Mutations in a minibinder designed against an Isosphaeraceae Fe-S oxidoreductase

The target was an Fe-S oxidoreductase from Isosphaeraceae, possibly a single domain of it.

Target sequence: MGARPRGRSRGHREPDRRRGPHTAGPGARPGPGADRGRGRRFARRVACYAWASPTTSLGLLAGLLTLASGGGARVRRGALEFHGGFSRWFGGRCGFEAMTLGHVILGRSAFMLDVLRDHEQAHVRQVERWGPAFIPAYLIASYLAWRRGGHYYLDNWFERDARRAAGEDRR

Starting binder sequence: MVKGEDMIIVRYKDKNGKWRLMATPFEEVVEEIIKNDVDEVEYFYFKNDNYDKYEKEAKEYFAQ

Folding the sequences together gives this model.
């Protein structure tokens, strides 16, 4: 049986889904520096999408296959998430739960995409940095990890970075 | 990319009071989270040998 009872710490009996009270008053306004910051962030976002666009194109092709095969799509944090259909089959065939290609994230199911979003979003940031070089760099990182006697996936720098960003690794 | 391997799906409240949902293959990470979030940690062992079964069970477990 792979399912386990809910984990417990002392006192864990009533999940508290509480929200704090809203404390911010109306009328919060950006100052002059906020306008400049907003424009700079927009320009950076445009540059990130353009730089990642060759890799995103590969993801969009897989996304179209996913939609054509009965899968679904949704937008989360500036990326397109595709799940089910081709993405479920392809992940099962190739041994992954989720994969990032530019601003596209492919997952076997919508639930698993929810679980893995922080991890895959770290890869989105990596693609924004590396652009068209991301896939080659990832493969080289796997090779270097293996060559050093480590695991080609777990010790791949990009995967370690994603696990740290998602809180999945303490080291 | 997250490879299709056995993992532990964890839901917990972080230091800022926000609920997080994540997965890790490492039990020591779960143990560290439990130490930091004494009373509000839920976890589920997910095995990849029967994906549909464990996905269904995990969804039910975390749905409350």
């Amino acid at each position: 049986m792979g399912a386990r009872p809910r984990g417990r710490s002392r006192g864990h009996r009533e999940p508290d889904r509480r929200r704090g009270p809203h404390t911010a008053g109306p009328g919060a306004r950006p100052g002059p520096g906020a306008d400049r910051g907003r424009g700079r962030r927009f320009a950076r976002r445009v540059a990130c999408y353009a730089w990642a666009s060759p890799t995103t194109s590969l993801g969009l092709l897989a996304g179209l296959l996913t939609l054509a095969s009965g899968g679904g799509a949704r937008v989360r944090r500036g990326a397109l998430e595709f799940h089910g259909g081709f993405s479920r089959w392809f992940g099962g065939r190739c041994g992954f739960e989720a994969m990032t290609l530019g601003h596209v994230i492919l997952g076997r199911s919508a639930f698993m995409l929810d679980v893995l979003r922080d991890h895959e979003q770290a890869h989105v940031r990596q693609v924004e940095r590396w652009g068209p070089a991301f896939i080659p760099a990832y493969l080289i990182a796997s090779y270097l990890a293996w060559r050093r006697g480590g695991h080609y996936y777990l010790d791949n720098w990009f995967e370690r970075d994603a696990r740290r960003a998602a809180g999945e690794d303490r080291r | 990319m997250v490879k299709g391997e056995d993992m532990i799906i964890v839901r917990y409240k972080d230091k800022n009071g926000k609920w997080r949902l994540m997965a890790t293959p490492f039990e020591e990470v779960v143990e560290e989270i439990i130490k930091n979030d004494v009373d509000e940690v839920e976890y589920f062992y997910f095995k990849n040998d029967n994906y549909d079964k464990y996905e269904k069970e995990a969804k039910e477990y975390f749905a409350q």

Nothing was tested in the laboratory, and all structures and effects on binding are computed predictions.

The first mutant was Met1Glu+Val2Arg+Ile9Thr+Glu40His. Binder Met1 lay against target Phe96 and Met99, its backbone hydrogen-bonded to Glu120, His123, Tyr153 and Glu159. Val2 paired with the backbone of target Glu97 and Ala98 and touched Leu116 and His119. Ile9 rested on target Phe111 and Val115, while Glu40 had no stable partner. The set was predicted to diminish binding sharply and was discarded. The mutant could not be placed reliably on the target. Exchanging nonpolar interface side chains for charged or polar ones was a plausible cause, although no single mutation could be blamed.

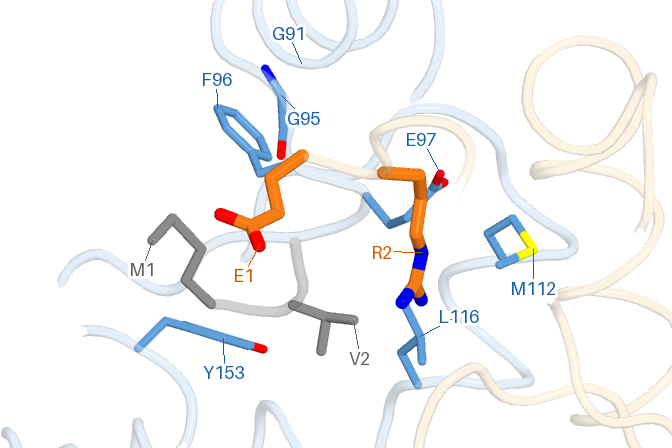
Met1Glu and Val2Arg overlaid on the parent pose near target Phe96, Glu97, Leu116 and Tyr153, with old side chains gray, new ones orange and target residues blue. Throughout, dashed lines are the polar contacts of just the one model drawn; the text follows the consensus of the predictions, so the two can differ.

In Ile9Tyr+Phe26Arg+Tyr51Arg+Ala58Leu, binder Ile9 and Ala58 had both touched target Phe111, and Phe26 had grazed Leu154, Arg163, Glu168 and Asp169. Tyr51 had lain against target Arg88, Glu97, Arg108 and Met112 and hydrogen-bonded to Ser109. The combination was expected to hurt badly and was dropped. No trustworthy pose emerged. Larger residues may have crowded Phe111, or Arg51 may have been repelled by the target's arginines.

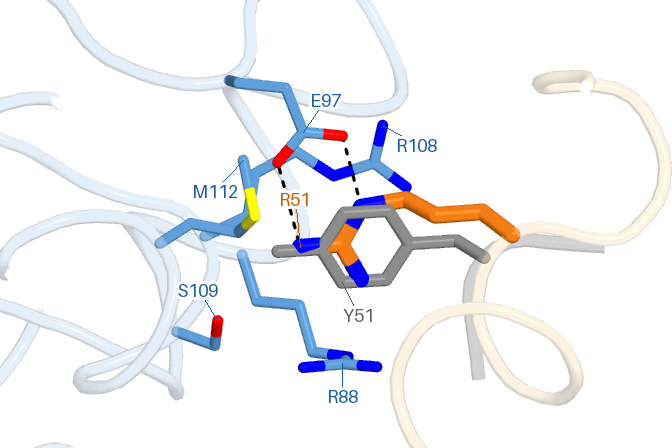
Tyr51Arg with target Arg88, Glu97, Arg108, Ser109 and Met112.

Tyr45Thr replaced a ring on the binder's third strand that lay against target Arg4. It was predicted to be very damaging and was not kept. Thr45 found no lasting contact and the binder shifted, suggesting that the short side chain could not supply the broad surface that tyrosine offered the target's N-terminal segment.

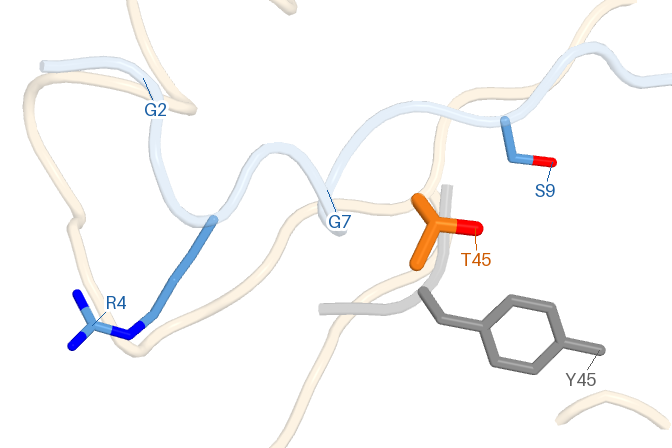
Tyr45Thr with target Gly2, Arg4, Gly7 and Ser9.

Glu57Phe altered a residue in the binder's second helix that had no persistent target contact. A steep loss of binding was predicted, and glutamate was retained. The complex became too uncertain to interpret, and the original contacts did not explain why.

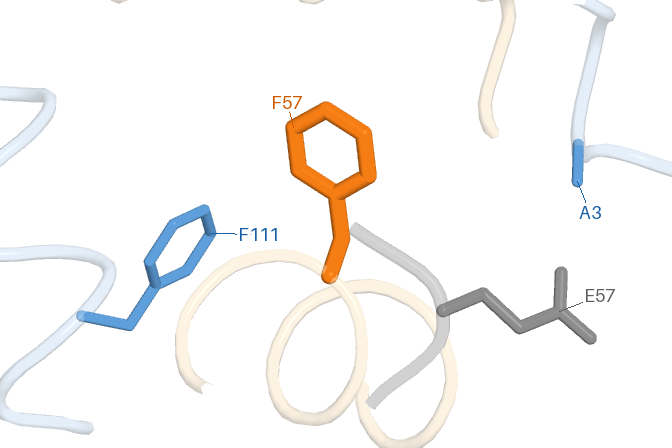
Glu57Phe overlaid on the parent pose, with target Ala3 and Phe111.

Met1Asn changed the binder's N-terminal side chain, which touched target Phe96 and Met99. It was predicted to be tolerated, without clear gain, so methionine stayed. Asn1 contacted target Met99, His123 and Tyr138 and hydrogen-bonded to the backbone of Thr100, while its own backbone bonded to His119, Glu120, His123 and Tyr153. This anchor therefore seemed to rely more on the backbone than on methionine itself.

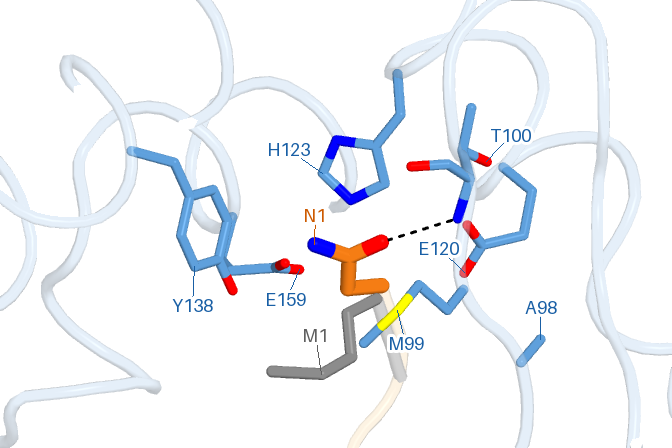
Met1Asn with target Met99, Thr100, Glu120, His123 and Tyr138.

Tyr61Phe removed the hydroxyl from a second-helix residue that made no steady contact with the target. The mutation was predicted to boost binding, and this mutant became the parent sequence. In a shifted pose, Phe61 lay against target Arg6 and Arg8 and formed a backbone hydrogen bond to Arg8. Binder Asp39 and Val41 paired with the backbone of target Gly11 and Ser9, and Glu40 touched Arg10. The less polar ring may have helped the target's N-terminal segment settle along the binder's third strand.

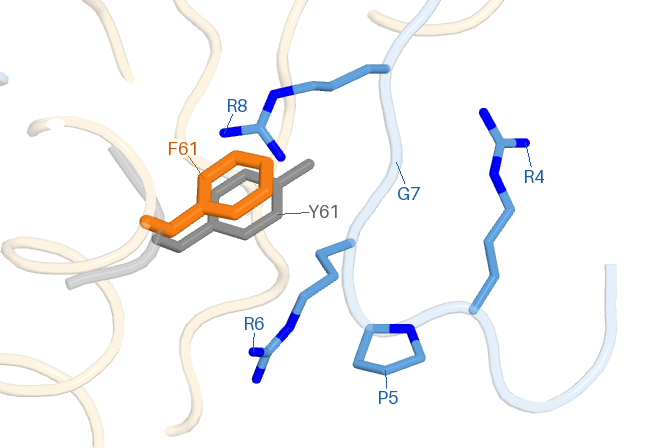
Tyr61Phe with target Arg6, Gly7 and Arg8.

Lys3Leu+Leu21Met+Asn48Lys+Asp52Glu came next. Binder Lys3 had hydrogen-bonded to target Tyr152 and Tyr153 and leaned on the latter, and Leu21 had touched Asp114 and Val115. Asn48 had hydrogen-bonded to target Glu97, and Asp52 had formed a salt bridge with Arg88. Together the mutations were predicted to be advantageous, and all entered the parent sequence. Leu3 stayed against Tyr153 without the hydrogen bonds, Met21 kept Val115, Glu52 preserved the salt bridge, and Lys48 had no regular partner. Binder Met1 and Phe46 lost their packing against target Tyr153 and Met112, respectively. These contacts did not account for the gain or single out its source.

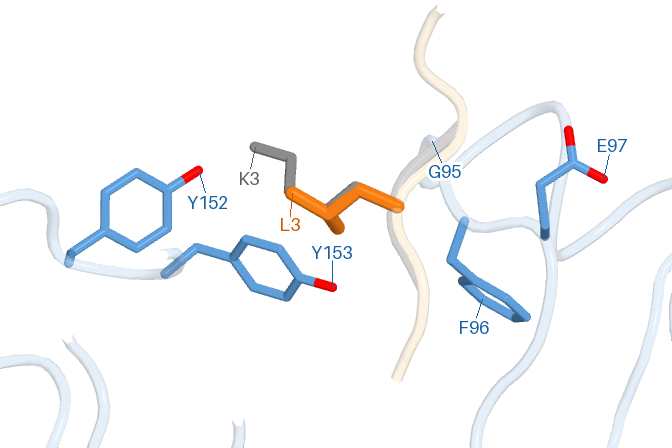
Lys3Leu with target Gly95, Phe96, Tyr152 and Tyr153.

Lys59Glu reversed the charge of a binder helix residue resting on target Phe111. It was predicted to leave binding about the same and was not adopted. Glu59 still touched the ring, so the aliphatic part of the side chain probably mattered more than its charge. Elsewhere, binder Val38 gained backbone pairing with target Gly11, and Tyr51 lost contact with Arg88.

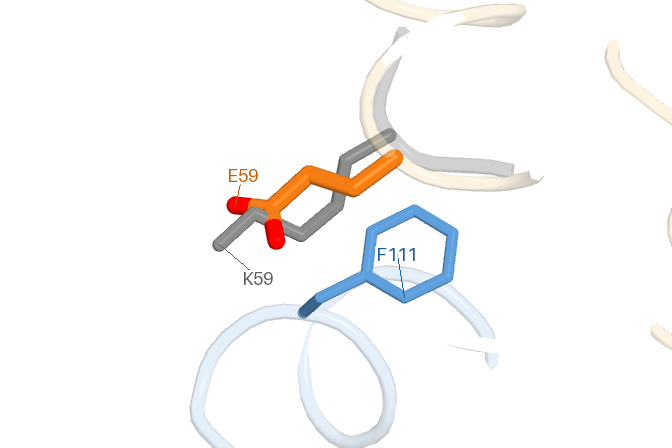
Lys59Glu with target Phe111.

Met7Phe introduced a ring into the binder's first strand, where methionine touched target Glu97 and Met112. It was expected neither to help nor to hurt, and the parent sequence stood. Phe7 kept the same neighbors, suggesting room for either hydrophobic side chain. Binder Lys48 gained a salt bridge to target Glu97 and Leu3 gained contacts with Phe96 and Tyr153, while Val2 lost its hydrogen bond to Glu120.

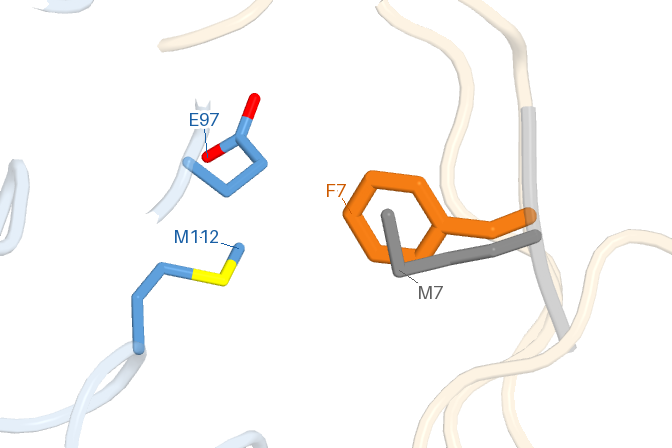
Met7Phe with target Glu97 and Met112.

Ile9Phe enlarged the residue on the same strand that sat on target Phe111 and Val115. The prediction was for greatly diminished binding, and isoleucine remained. Phe9 kept both contacts and also reached target Met112, but binder Met7 lost Met112 and Met1 lost its backbone hydrogen bond to His119. The ring probably disturbed a snug fit. Together with the earlier mutants containing Thr9 or Tyr9, this was consistent with a need for a medium-sized aliphatic residue.

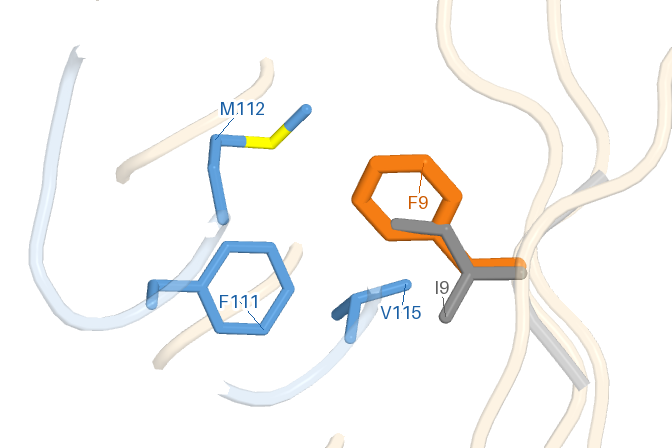
Ile9Phe with target Phe111, Met112 and Val115.

Leu3Tyr+Tyr51Thr+Glu52Arg+Glu57Gln changed the binder's N-terminal loop and second helix. Leu3 had touched target Tyr153, and Tyr51 had contacted Arg88, Glu97, Arg108, Ser109 and Met112. Glu52 had been salt-bridged to target Arg88, and Glu57, by this stage, to Arg6. The mutant was predicted to be severely damaging and was set aside. The pose moved, and although Tyr3 touched target Gly95, Phe96 and Tyr153, Thr51 and Gln57 lost their partners and Arg52 put a positive charge beside Arg88. Lost aromatic packing and poorer charge matching were likely contributors, but could not be separated.

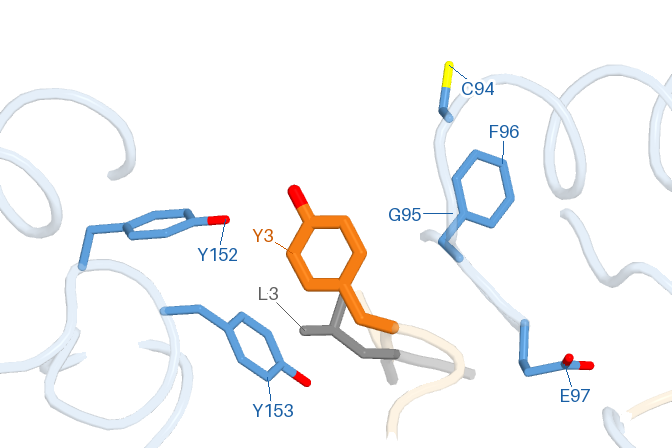
Leu3Tyr with target Gly95, Phe96, Tyr152 and Tyr153.

Gln64Asn shortened the binder's C-terminal residue, which only brushed target Arg8. It was predicted to be tolerated but offered no advantage and was not retained. Asn64 made no stable contact, so this position appeared to contribute little.

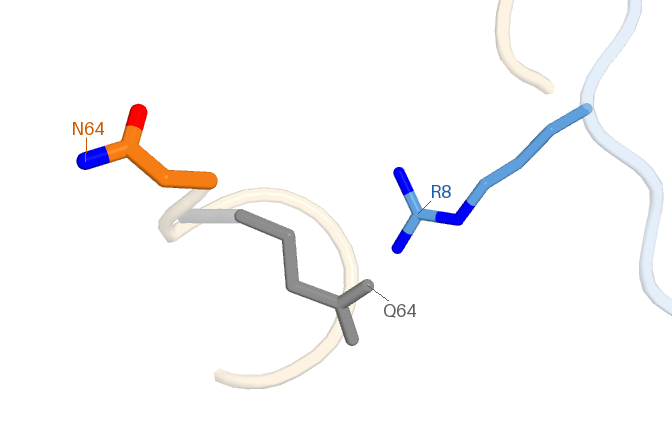
Gln64Asn with target Arg8.

Ala23Pro+Phe26His+Asp39Asn+Glu57Asp involved scattered binder positions. Ala23, in the second strand, lightly touched target Val115, Leu116 and Glu168, and Phe26 lay on Asp169. Asp39 paired with the backbone of target Gly11, and Glu57 formed a salt bridge with Arg6. The set was expected to hurt considerably and was rejected. It yielded no dependable pose. Proline lacks an amide hydrogen and may have disrupted the strand, though the other mutations could also have contributed.

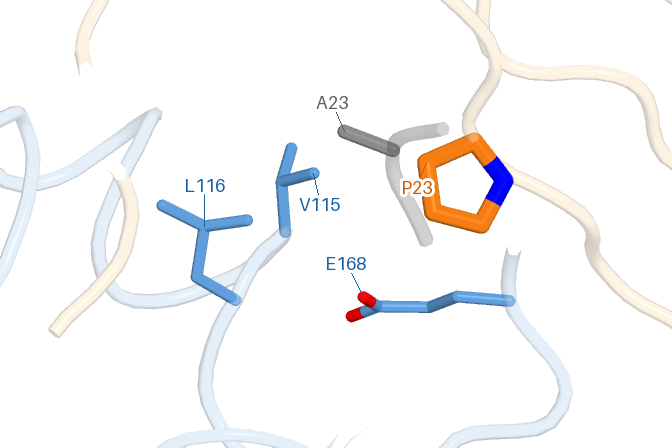
Ala23Pro with target Val115, Leu116 and Glu168.

Gly4Tyr added a side chain to the binder's N-terminal loop, where glycine had hydrogen-bonded to the backbone of target Gly95. It was predicted to boost binding and was carried into the parent sequence. Tyr4 gave up that bond but lay against target Tyr153 and Arg163 and hydrogen-bonded to Glu168. Binder Leu3 gained contact with target Gly95 and Phe96 and a backbone hydrogen bond to Tyr153, whereas Val29 lost Arg170 and Tyr51 lost Arg88. Tyrosine probably suited this site by offering a ring to aromatic and arginine neighbors and a hydroxyl to a carboxylate.

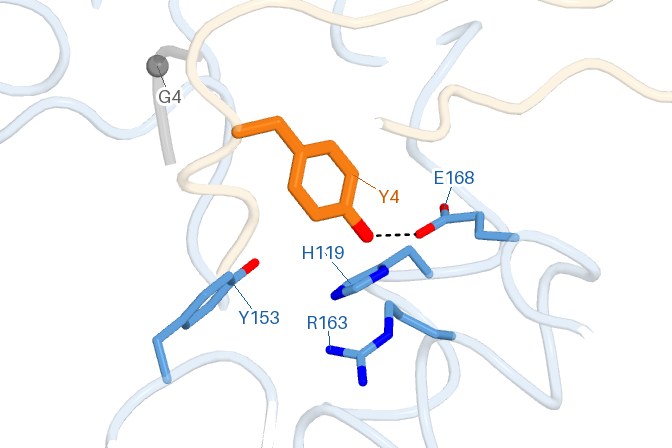
Gly4Tyr, with the old binder overlaid on the new pose, beside target His119, Tyr153, Arg163 and Glu168.

Lys47Phe changed a binder loop residue with no consistent target partner. Predicted binding was essentially unchanged, and lysine was kept. Phe47 likewise engaged nothing steadily, so the added hydrophobic surface apparently went unused. Binder Lys48 lost a hydrogen bond to the backbone of target Gly95.

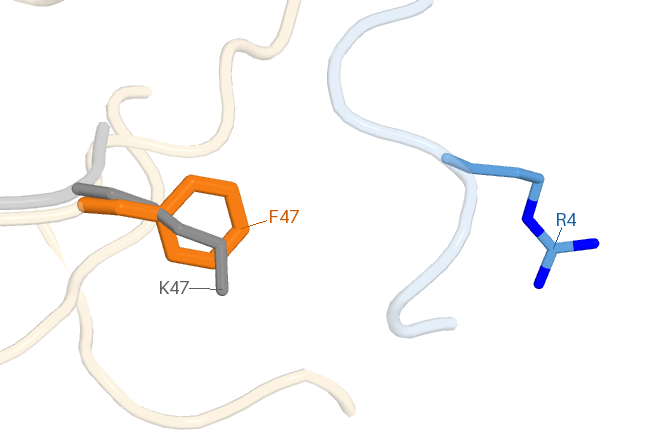
Lys47Phe with target Arg4.

Phe44Glu placed an acid on the binder's third strand, where the ring had lain against target Arg6. It was predicted to diminish binding markedly and was not carried forward. Glu44 formed neither a salt bridge nor any other lasting contact, and the pose shifted. Binder Tyr4 gained contacts with target Gly95 and Phe96, but Met1 lost His119 and Tyr138, and Val2 no longer packed against Glu97. An opposite charge was apparently no substitute for the ring, which may also have supported the binder's fold.

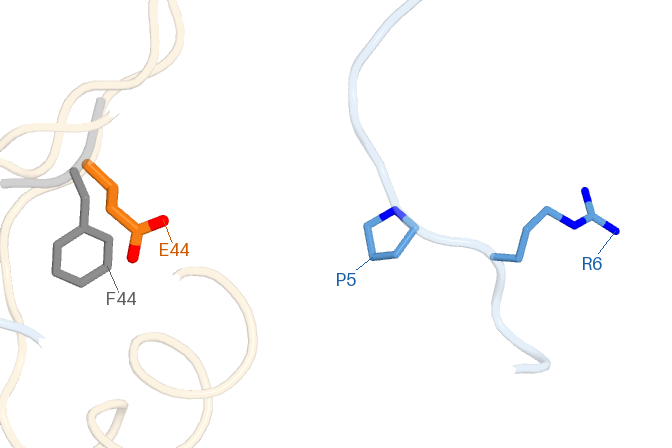
Phe44Glu with target Pro5 and Arg6.

Val38Ser made a binder loop residue polar where it had grazed target Gly11 and Arg13. It was predicted to be tolerated, with no clear benefit, and the parent sequence was unchanged. Ser38 had no steady contact, while binder Asp37 gained a salt bridge to target Arg170. The position seemed peripheral.

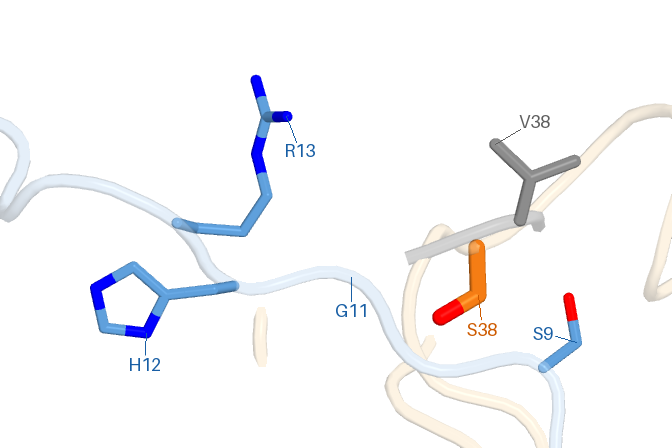
Val38Ser with target Ser9, Gly11, His12 and Arg13.

The best design overall was the Gly4Tyr mutant, which differed from the start by Lys3Leu+Gly4Tyr+Leu21Met+Asn48Lys+Asp52Glu+Tyr61Phe. It was predicted to bind far better than the starting binder, with a confidently modelled interface.

Final binder sequence: MVLYEDMIIVRYKDKNGKWRMMATPFEEVVEEIIKNDVDEVEYFYFKKDNYEKYEKEAKEFFAQ

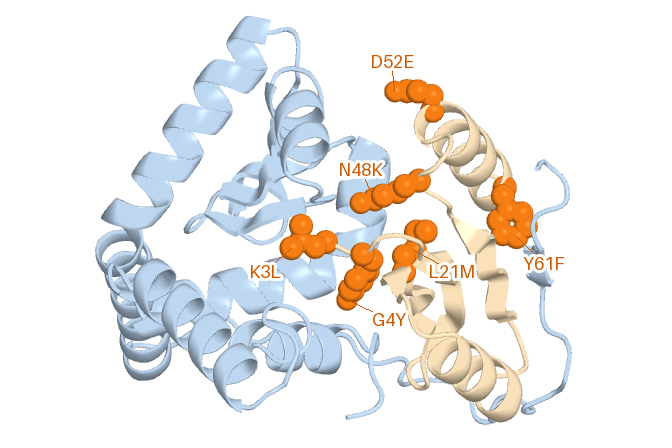
The final complex, with the target pale blue, the binder pale orange and side chains that differ from the start as orange spheres.

The predictions favored a binder anchored by the backbone of its first two residues near target Glu97, Ala98, Glu120 and His123, with methionine or asparagine at position 1 and valine retained at 2. Tyrosine was favored at 4, facing target Tyr153, Arg163 and Glu168, with Leu3 alongside. The hydrophobic patch of target Phe111, Met112 and Val115 was covered by isoleucine at 9, methionine or phenylalanine at 7, and Met21, Phe46, Ala58 and Phe62. The target's arginine-rich N-terminal segment was best met by backbone pairing with the third strand and rings at 44, 45 and 61, the last preferably phenylalanine. The best design also kept Tyr51 against target Glu97 and Arg108, and salt bridges from binder Glu52 and Glu55 to Arg88, Glu57 to Arg6, Arg20 to Asp118 and Lys48 to Glu97. Positions 38, 47, 59 and 64 accepted the substitutions tried.

The predictions argued against phenylalanine at 9 or 57 and against trading the rings at 44 and 45 for acidic or small polar residues. Less certainly, because they were tested only in combinations, they disfavored charges at positions 1 and 2, proline at 23, loss of Tyr51 and a positive charge facing target Arg88.